The target is MfnH, from Actinomycetes.

Target sequence: MGRSETIRRYYELVDAADYEAMFRIFCDDLIYERAGTEPIEGIVEFRHFYLADRKIRSGRHSLDVLIENGDWVAARGVFTGQLRTGEAVTTRWADFHQFRGEKIWRRYTYFADQSV

Starting nanobody, numbered sequentially along the chain: QVQLVETGGGLVQAGGSLRLSCAASGNIFSISIMGWFRQAPGKQRELVAAIFYSGRTKYADSVKGRFTISRDNTKGSVYLQMNSLKPEDTAVYYCAAGNNFLGPALVDYWGRGTQVTVSS

Predicted complex (target, then binder):
């Protein structure tokens, strides 16, 4: 599976809440940098973020631009969904993913509006 | 909502040891970072030690090798073993919990604090 295809699959898995399949896309020693937390280091912290810490109850990522160059895949789009508080949210986002082999090794997420 | 309760502070001679405990109650599963800050009279509250849900740790340079932090994710408890105590370690120690420990203003929950006094 190509790197761009892996990134499209990541968003599909997250939206379907198939987190166990999504975790297999990432290196065990990943680092995930995003607003709202200290950097998340390693798969144990990453799993905890999605299973217990993440603010989103449900939603959909609408990906509109995807660019692959070397071991990097950048993507941007719009997230529409509902927070665990019940609040509806729409936010524009951008992700940079750096691969090591076929897995994501580093991830950086930026939000134009409200972080989710 | 999370509540934090510290125990284990007190008076100790220099070179001695103390063990601090902090029990969290409430929505403890969502807490990614627990740890300890301290504040000496006239000084800013500063990070002493932090422990992530994974077991990964961070320590202030002044306590490395002397203090050990540990965490029970099931109970929501965090512990600080303080060995080779120095008068400079005298402070009120605060249990802290949240998702961001880069500064005291980013901490989500604080305990009431427990006094540690190290006499020379």
């Amino acid at each position: 599976m190509g790197r761009s295809e892996t990134i499209r699959r990541y968003y599909e898995l997250v939206d379907a809440a198939d987190y166990e399949a999504m975790f297999r896309i990432f290196c065990d020693d990943l680092i995930y940098e995003r607003a709202g937390t200290e950097p998340i280091e390693g798969i144990v912290e990453f799993r905890h973020f999605y299973l217990a810490d993440r603010k989103i109850r449900s939603g959909r990522h609408s990906l509109d631009v995807l660019i692959e160059n070397g071991d990097w895949v950048a993507a941007r789009g719009v997230f529409t969904g509902q927070l665990r508080t019940g609040e509806a949210v729409t936010t524009r986002w951008a992700d940079f993913h750096q691969f090591r082999g076929e897995k994501i090794w580093r991830r950086y997420t930026y939000f134009a509006d409200q972080s989710v | 909502q999370v509540q934090l309760v510290e125990t284990g502070g007190g008076l100790v001679q220099a070179g001695g040891s103390l063990r601090l405990s902090c029990a969290a109650s409430g929505n403890i599963f969502s807490i990614s970072i627990m740890g300890w800050f301290r504040q000496a009279p006239g000084k800013q509250r500063e990070l002493v030690a932090a422990i992530f849900y994974s077991g990964r740790t961070k320590y202030a340079d002044s306590v490395k090798g002397r203090f050990t932090i540990s965490r029970d994710n099931t109970k929501g408890s965090v512990y600080l073993q303080m060995n080779s105590l120095k008068p400079e370690d005298t402070a009120v120690y605060y249990c802290a919990a949240g998702n961001n420990f880069l500064g005291p203003a980013l901490v989500d929950y604080w305990g009431r604090g427990t006094q540690v006094t190290v006499s020379s």

All structures and effects on binding described here came from computation, and none was measured in an experiment.

## Mutant 1: positions 33 and 99

The first mutant carried p.Ile33Ala/p.Asn99Gly. In the starting nanobody, Ile33 of CDR1 rested against the target's Glu38. Asn99 of CDR3 made a backbone-to-backbone hydrogen bond with that glutamate and also hydrogen-bonded to the target's Asp53.

Computed binding went down sharply, and the starting design remained the current lead. The mutant could not be placed reliably on the target. Alanine may have left a gap beside Glu38, or glycine may have loosened CDR3, but the effects of the two edits could not be separated.

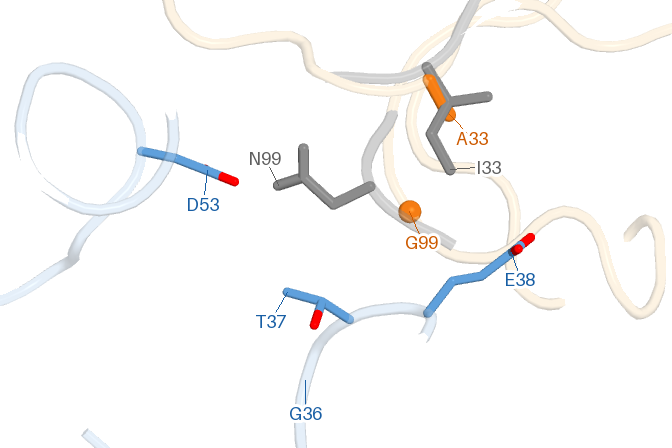
The p.Ile33Ala/p.Asn99Gly mutant overlaid on the earlier pose, with old side chains in gray, new ones in orange, and target Gly36, Thr37, Glu38 and Asp53 in blue. Throughout, dashed lines are the polar contacts of just the one model drawn; the description keeps to bonds found in a majority of the models.

## Mutant 2: position 56

The edit p.Arg56His replaced a CDR2 arginine that lay along the target's Glu41 and formed salt bridges with Glu41 and Glu45.

This mutant was a much poorer predicted binder and was dropped. No dependable binding geometry emerged. Histidine is shorter than arginine and mostly uncharged at neutral pH, so it probably could neither span the glutamates nor offset their charge.

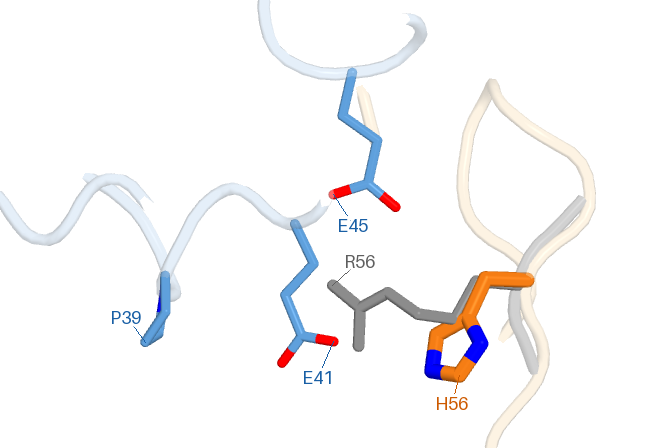
The p.Arg56His edit overlaid on the earlier pose, near target Pro39, Glu41 and Glu45.

## Mutant 3: position 58

Lys58, also in CDR2, formed a salt bridge with the target's Glu38. The edit p.Lys58Arg exchanged one positive side chain for another.

The change was predicted to boost binding, and this mutant became the current lead. Arg58 kept the same salt bridge. Its flat guanidinium group can meet both oxygens of a carboxylate at once, so the gain plausibly came from better geometry in an existing pairing.

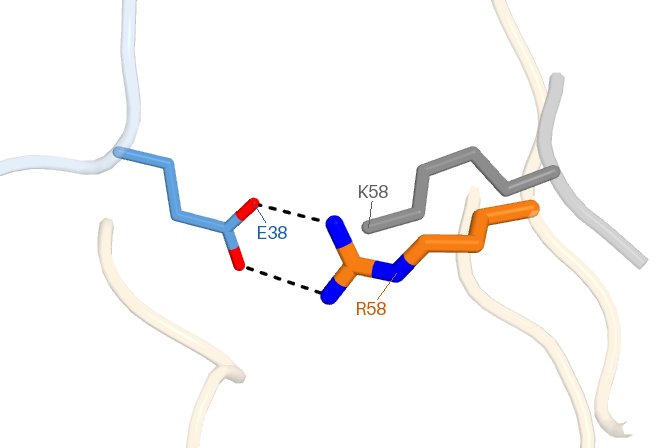
The p.Lys58Arg edit beside target Glu38.

## Mutant 4: position 100

In the current lead, Asn100 of CDR3 sat against the target's Thr37 and Glu38. The edit p.Asn100Leu put a hydrophobic side chain in its place.

By the model, the mutant was far less likely to bind, and it was set aside. Its position on the target was too uncertain to read contacts from. Leucine's branched, nonpolar tip may have fitted badly against this polar stretch of target loop.

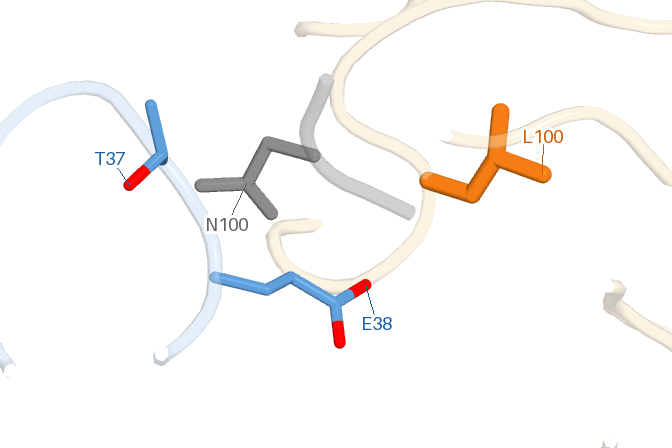
The p.Asn100Leu edit overlaid on the earlier pose, next to target Thr37 and Glu38.

## Mutant 5: position 100

With p.Asn100Ser, the same asparagine, which touched the target's Thr37 and Glu38, became a smaller polar residue.

The edit was predicted to be neutral, so the current lead kept Asn100. Ser100 only grazed Glu38, while the neighboring binder residue Asn99 lost contact with Thr37 and gained a hydrogen bond to Asp53. Taken with the leucine result, this suggested that a compact, polar side chain mattered more here than asparagine's particular contacts.

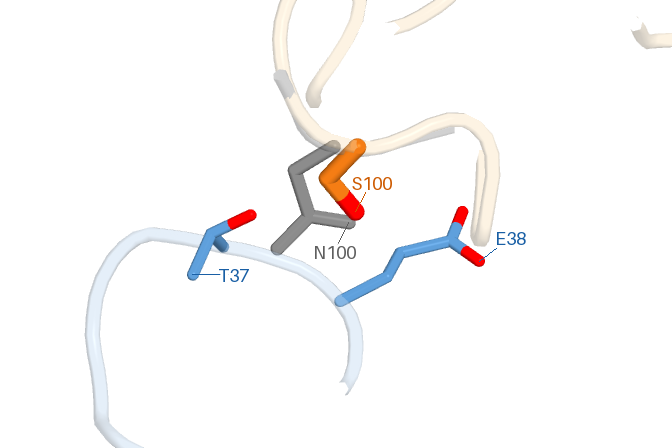
The p.Asn100Ser edit with target Thr37 and Glu38.

## Mutant 6: positions 99 and 102

Two CDR3 edits came together in p.Asn99Ala/p.Leu102Gln. In the current lead, Asn99 touched the target's Thr37 and shared a backbone hydrogen bond with Glu38, while Leu102 leaned on Glu38.

Computed binding went up, and both edits were carried forward in the new current lead. Ala99 retained the Thr37 contact and the backbone bond, which indicated that neither needed the asparagine amide. Gln102 still lay against Glu38. A polar glutamine might suit a charged neighbor better than leucine does, but no new contact explained the gain, and neither edit could be credited alone.

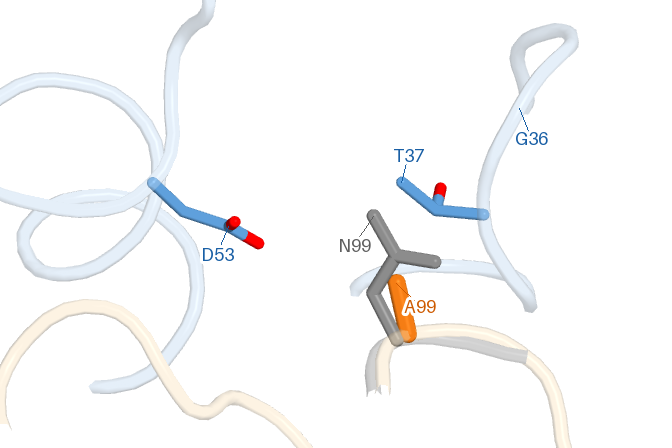
The p.Asn99Ala edit with target Gly36, Thr37 and Asp53.

## Mutant 7: positions 101 and 105

The pair p.Phe101Leu/p.Ala105Gly also lay in CDR3. Phe101 hydrogen-bonded through its backbone to the target's Glu38, whereas Ala105 had no lasting contact with the target.

Predicted binding stayed about level, and neither edit was kept. Leu101 made the same backbone bond, Gly105 remained off the interface, and the binder's Phe29 picked up a contact with the target's Ala52. Both edits could have been harmless, or their effects could have canceled.

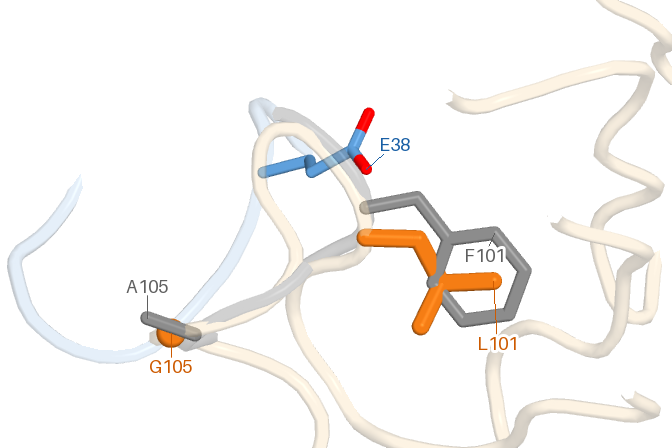
The p.Phe101Leu/p.Ala105Gly edits, with target Glu38.

## Mutant 8: position 105

Here p.Ala105Gly was made alone, removing the methyl group of a CDR3 residue that did not consistently touch the target.

The mutant was about as likely to bind as the current lead, by the model, and Ala105 stayed. Gly105 formed no persistent contact either. Any extra loop flexibility apparently cost little at this position.

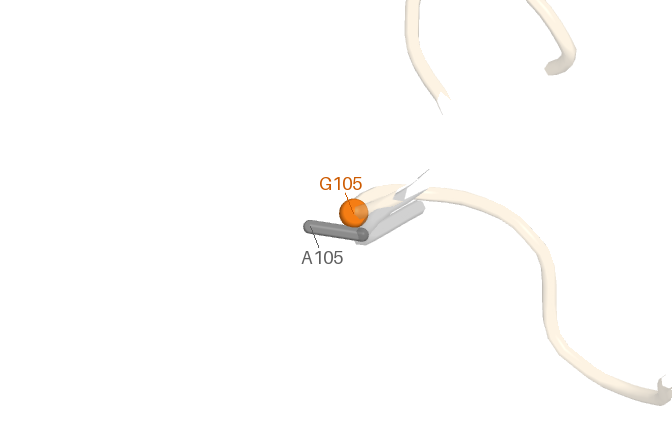
The p.Ala105Gly edit, with no target residue close enough to be drawn.

## Mutant 9: position 53

Tyr53 of CDR2 rested against His48, on a helix of the target. The edit p.Tyr53Asn replaced its ring with a short amide.

This was predicted to be strongly deleterious, and Tyr53 was retained. The model found no convincing placement for the mutant. An aromatic ring offers a histidine a broad, flat surface, which asparagine was probably too small to supply.

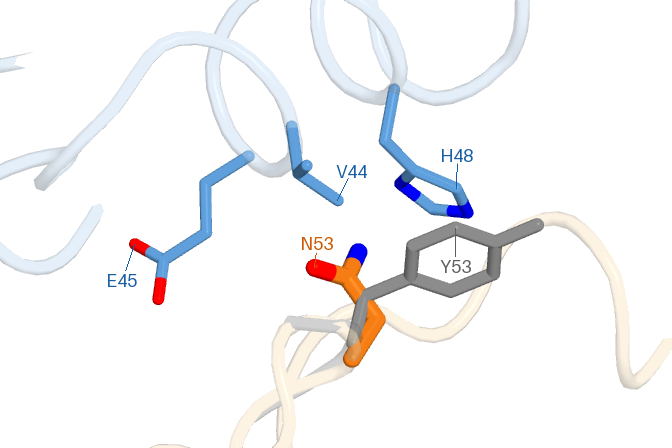
The p.Tyr53Asn edit near target Val44, Glu45 and His48.

## Mutant 10: position 101

The edit p.Phe101Leu was now made by itself, at the CDR3 residue whose backbone bonded to the target's Glu38.

Computed binding hardly moved, leaving the current lead unchanged. Leu101 preserved the hydrogen bond, and the binder's Phe29 gained contacts with the target's His48 and Ala52 without evident benefit. A main-chain bond needs no particular side chain, which likely made the ring dispensable. With mutant 8, this showed that both edits of mutant 7 were individually neutral in the model.

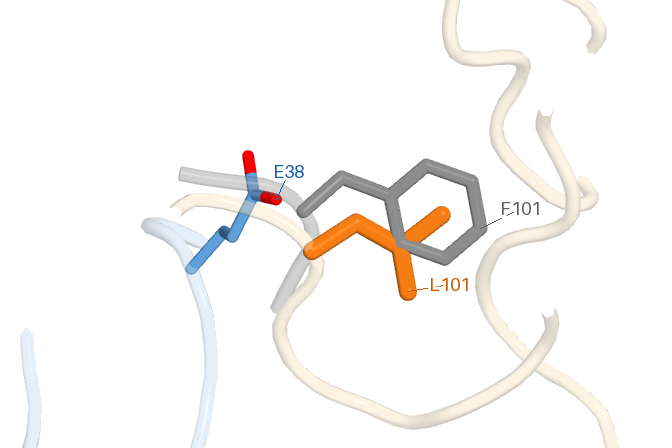
The p.Phe101Leu edit beside target Glu38.

## Mutant 11: position 54

Ser54 of CDR2 nestled against the target's Val44 and Glu45 and hydrogen-bonded to Glu45. The edit p.Ser54Arg introduced a long, positive side chain there.

It was predicted to diminish binding greatly and was discarded. The mutant had no well-defined position on the target. Although nearby glutamates offered complementary charge, arginine was probably too bulky for a site so close to the helix, and it also removed the serine hydroxyl.

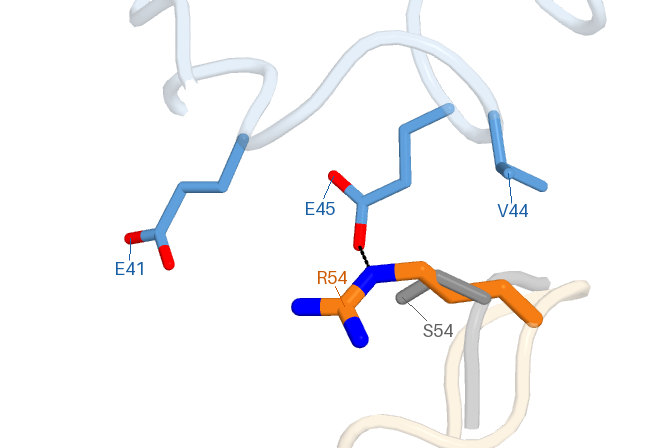
The p.Ser54Arg edit with target Glu41, Val44 and Glu45.

## Mutant 12: position 56

The edit p.Arg56Phe placed an aromatic ring in CDR2. In the current lead, Arg56 lay along the target's Glu41, formed salt bridges with Glu41 and Glu45, and hydrogen-bonded to the backbone of Pro39.

A far poorer predicted binder resulted, so Arg56 stayed. As with histidine, no trustworthy complex was obtained. Phenylalanine has neither charge nor side-chain hydrogen-bond donors, and the two substitutions together pointed to a need for a long, positive side chain.

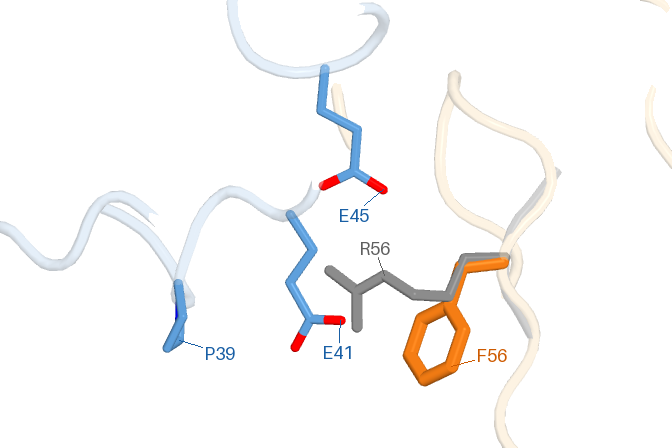
The p.Arg56Phe edit overlaid on the earlier pose, near target Pro39, Glu41 and Glu45.

## Mutant 13: positions 53 and 101

This mutant combined p.Tyr53Arg/p.Phe101Leu. The binder's Tyr53 lay against the target's His48, and Phe101 made its backbone bond to Glu38.

Computed binding fell steeply, and the pair was rejected. Yet Arg53 still touched His48 and even hydrogen-bonded to it, while Leu101 kept the backbone bond, so the contacts alone did not explain the drop. Because p.Phe101Leu had been neutral by itself, p.Tyr53Arg was the likely cause. Like asparagine, arginine lacks an aromatic ring, and an added hydrogen bond apparently could not replace one.

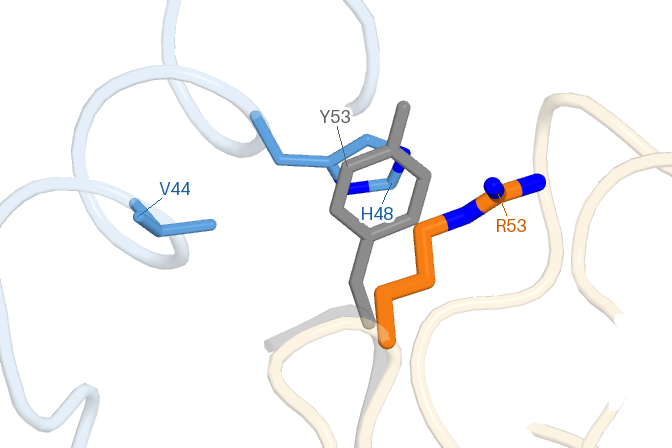
The p.Tyr53Arg edit with target Val44 and His48.

## Mutant 14: position 29

Phe29 of CDR1 reached the target through a hydrogen bond from its backbone to His48. The edit p.Phe29Tyr added a hydroxyl to its ring.

The model left binding essentially unchanged, and the edit was not adopted. Tyr29 held the same backbone bond, and its hydroxyl found no steady partner on the target, which probably explained the lack of effect.

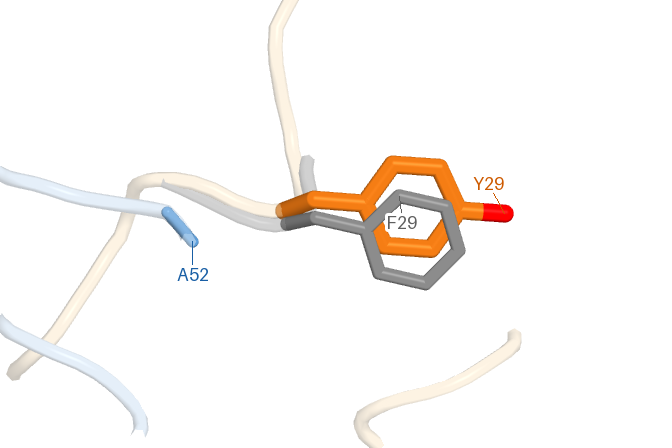
The p.Phe29Tyr edit near target Ala52.

## Mutant 15: position 29

With p.Phe29Leu, the same CDR1 residue, tied by its backbone to the target's His48, exchanged its ring for an aliphatic side chain.

This too was predicted to be neutral, and the current lead kept Phe29. Leu29 maintained the bond to His48. Since phenylalanine, tyrosine and leucine fared alike, this position seemed to contribute mainly through its main chain.

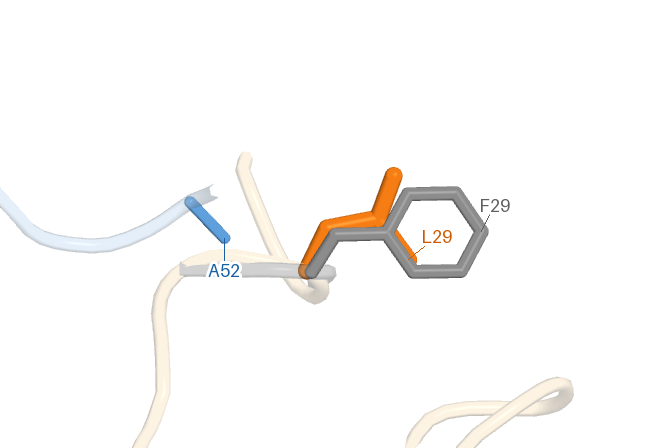
The p.Phe29Leu edit near target Ala52.

## Mutant 16: position 52

Phe52 of CDR2 lay against both Glu38 and Glu45 of the target. The edit p.Phe52Asp substituted a short, acidic side chain.

The mutant was much less likely to bind, by the model, and was not kept. No reliable arrangement of the complex was found. Aspartate removed a large contact surface and brought negative charge close to the glutamates, and either change could have been responsible.

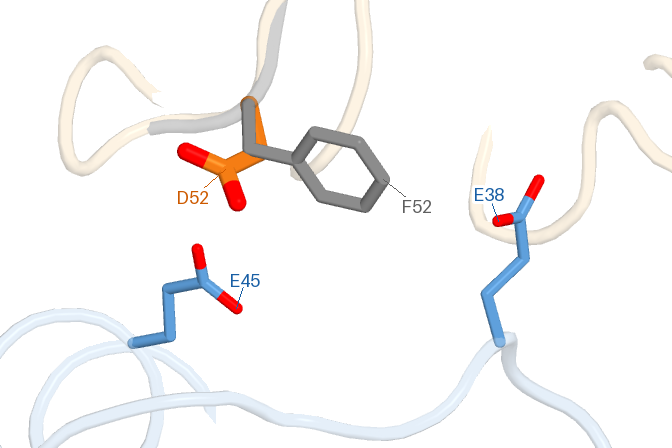
The p.Phe52Asp edit overlaid on the earlier pose, beside target Glu38 and Glu45.

## The overall best design

Mutant 6 remained the best, carrying p.Lys58Arg/p.Asn99Ala/p.Leu102Gln relative to the start. It was a far better predicted binder than the starting nanobody, although its modelled interface was only moderately confident.

Final sequence: QVQLVETGGGLVQAGGSLRLSCAASGNIFSISIMGWFRQAPGKQRELVAAIFYSGRTRYADSVKGRFTISRDNTKGSVYLQMNSLKPEDTAVYYCAAGANFQGPALVDYWGRGTQVTVSS

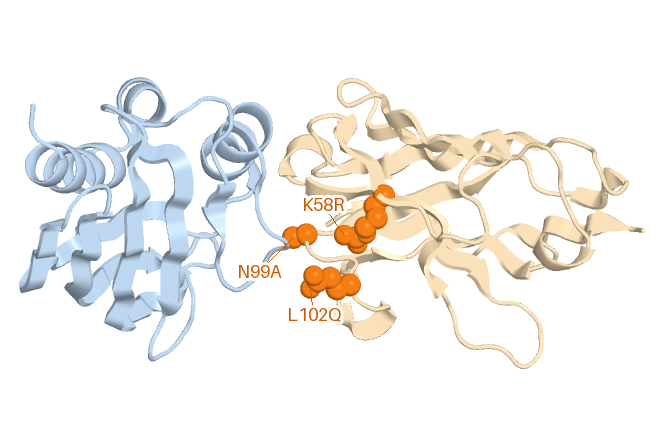
The whole final complex, with the target in pale blue, the binder in pale orange and the side chains that differ from the start as orange spheres.

## What the predictions favored

The target presented an acidic surface made of Glu38, Glu41 and Glu45, with His48 alongside, and CDR2 was highly sensitive to change. The predictions favored arginine at binder position 56, bridging Glu41 and Glu45, and at 58, pairing with Glu38. They also favored aromatic rings at 52, against Glu38 and Glu45, and at 53, against His48, with a small hydrogen-bonding serine at 54.

CDR3 held the target's Glu38 through the backbones of residues 99 and 101. Ala99 and Gln102 were favored as a pair, and position 100 suited a compact, polar residue. Binder positions 29, 101 and 105 tolerated the substitutions tried but gained nothing from them.

The predictions argued against acid at 52, loss of the ring at 53, bulk at 54, uncharged rings at 56, leucine at 100, and trimming Ile33 and residue 99 to alanine and glycine together. Positive charge was no general remedy for this acidic target: arginine was favored where it formed salt bridges, but strongly disfavored at 54 and probably at 53.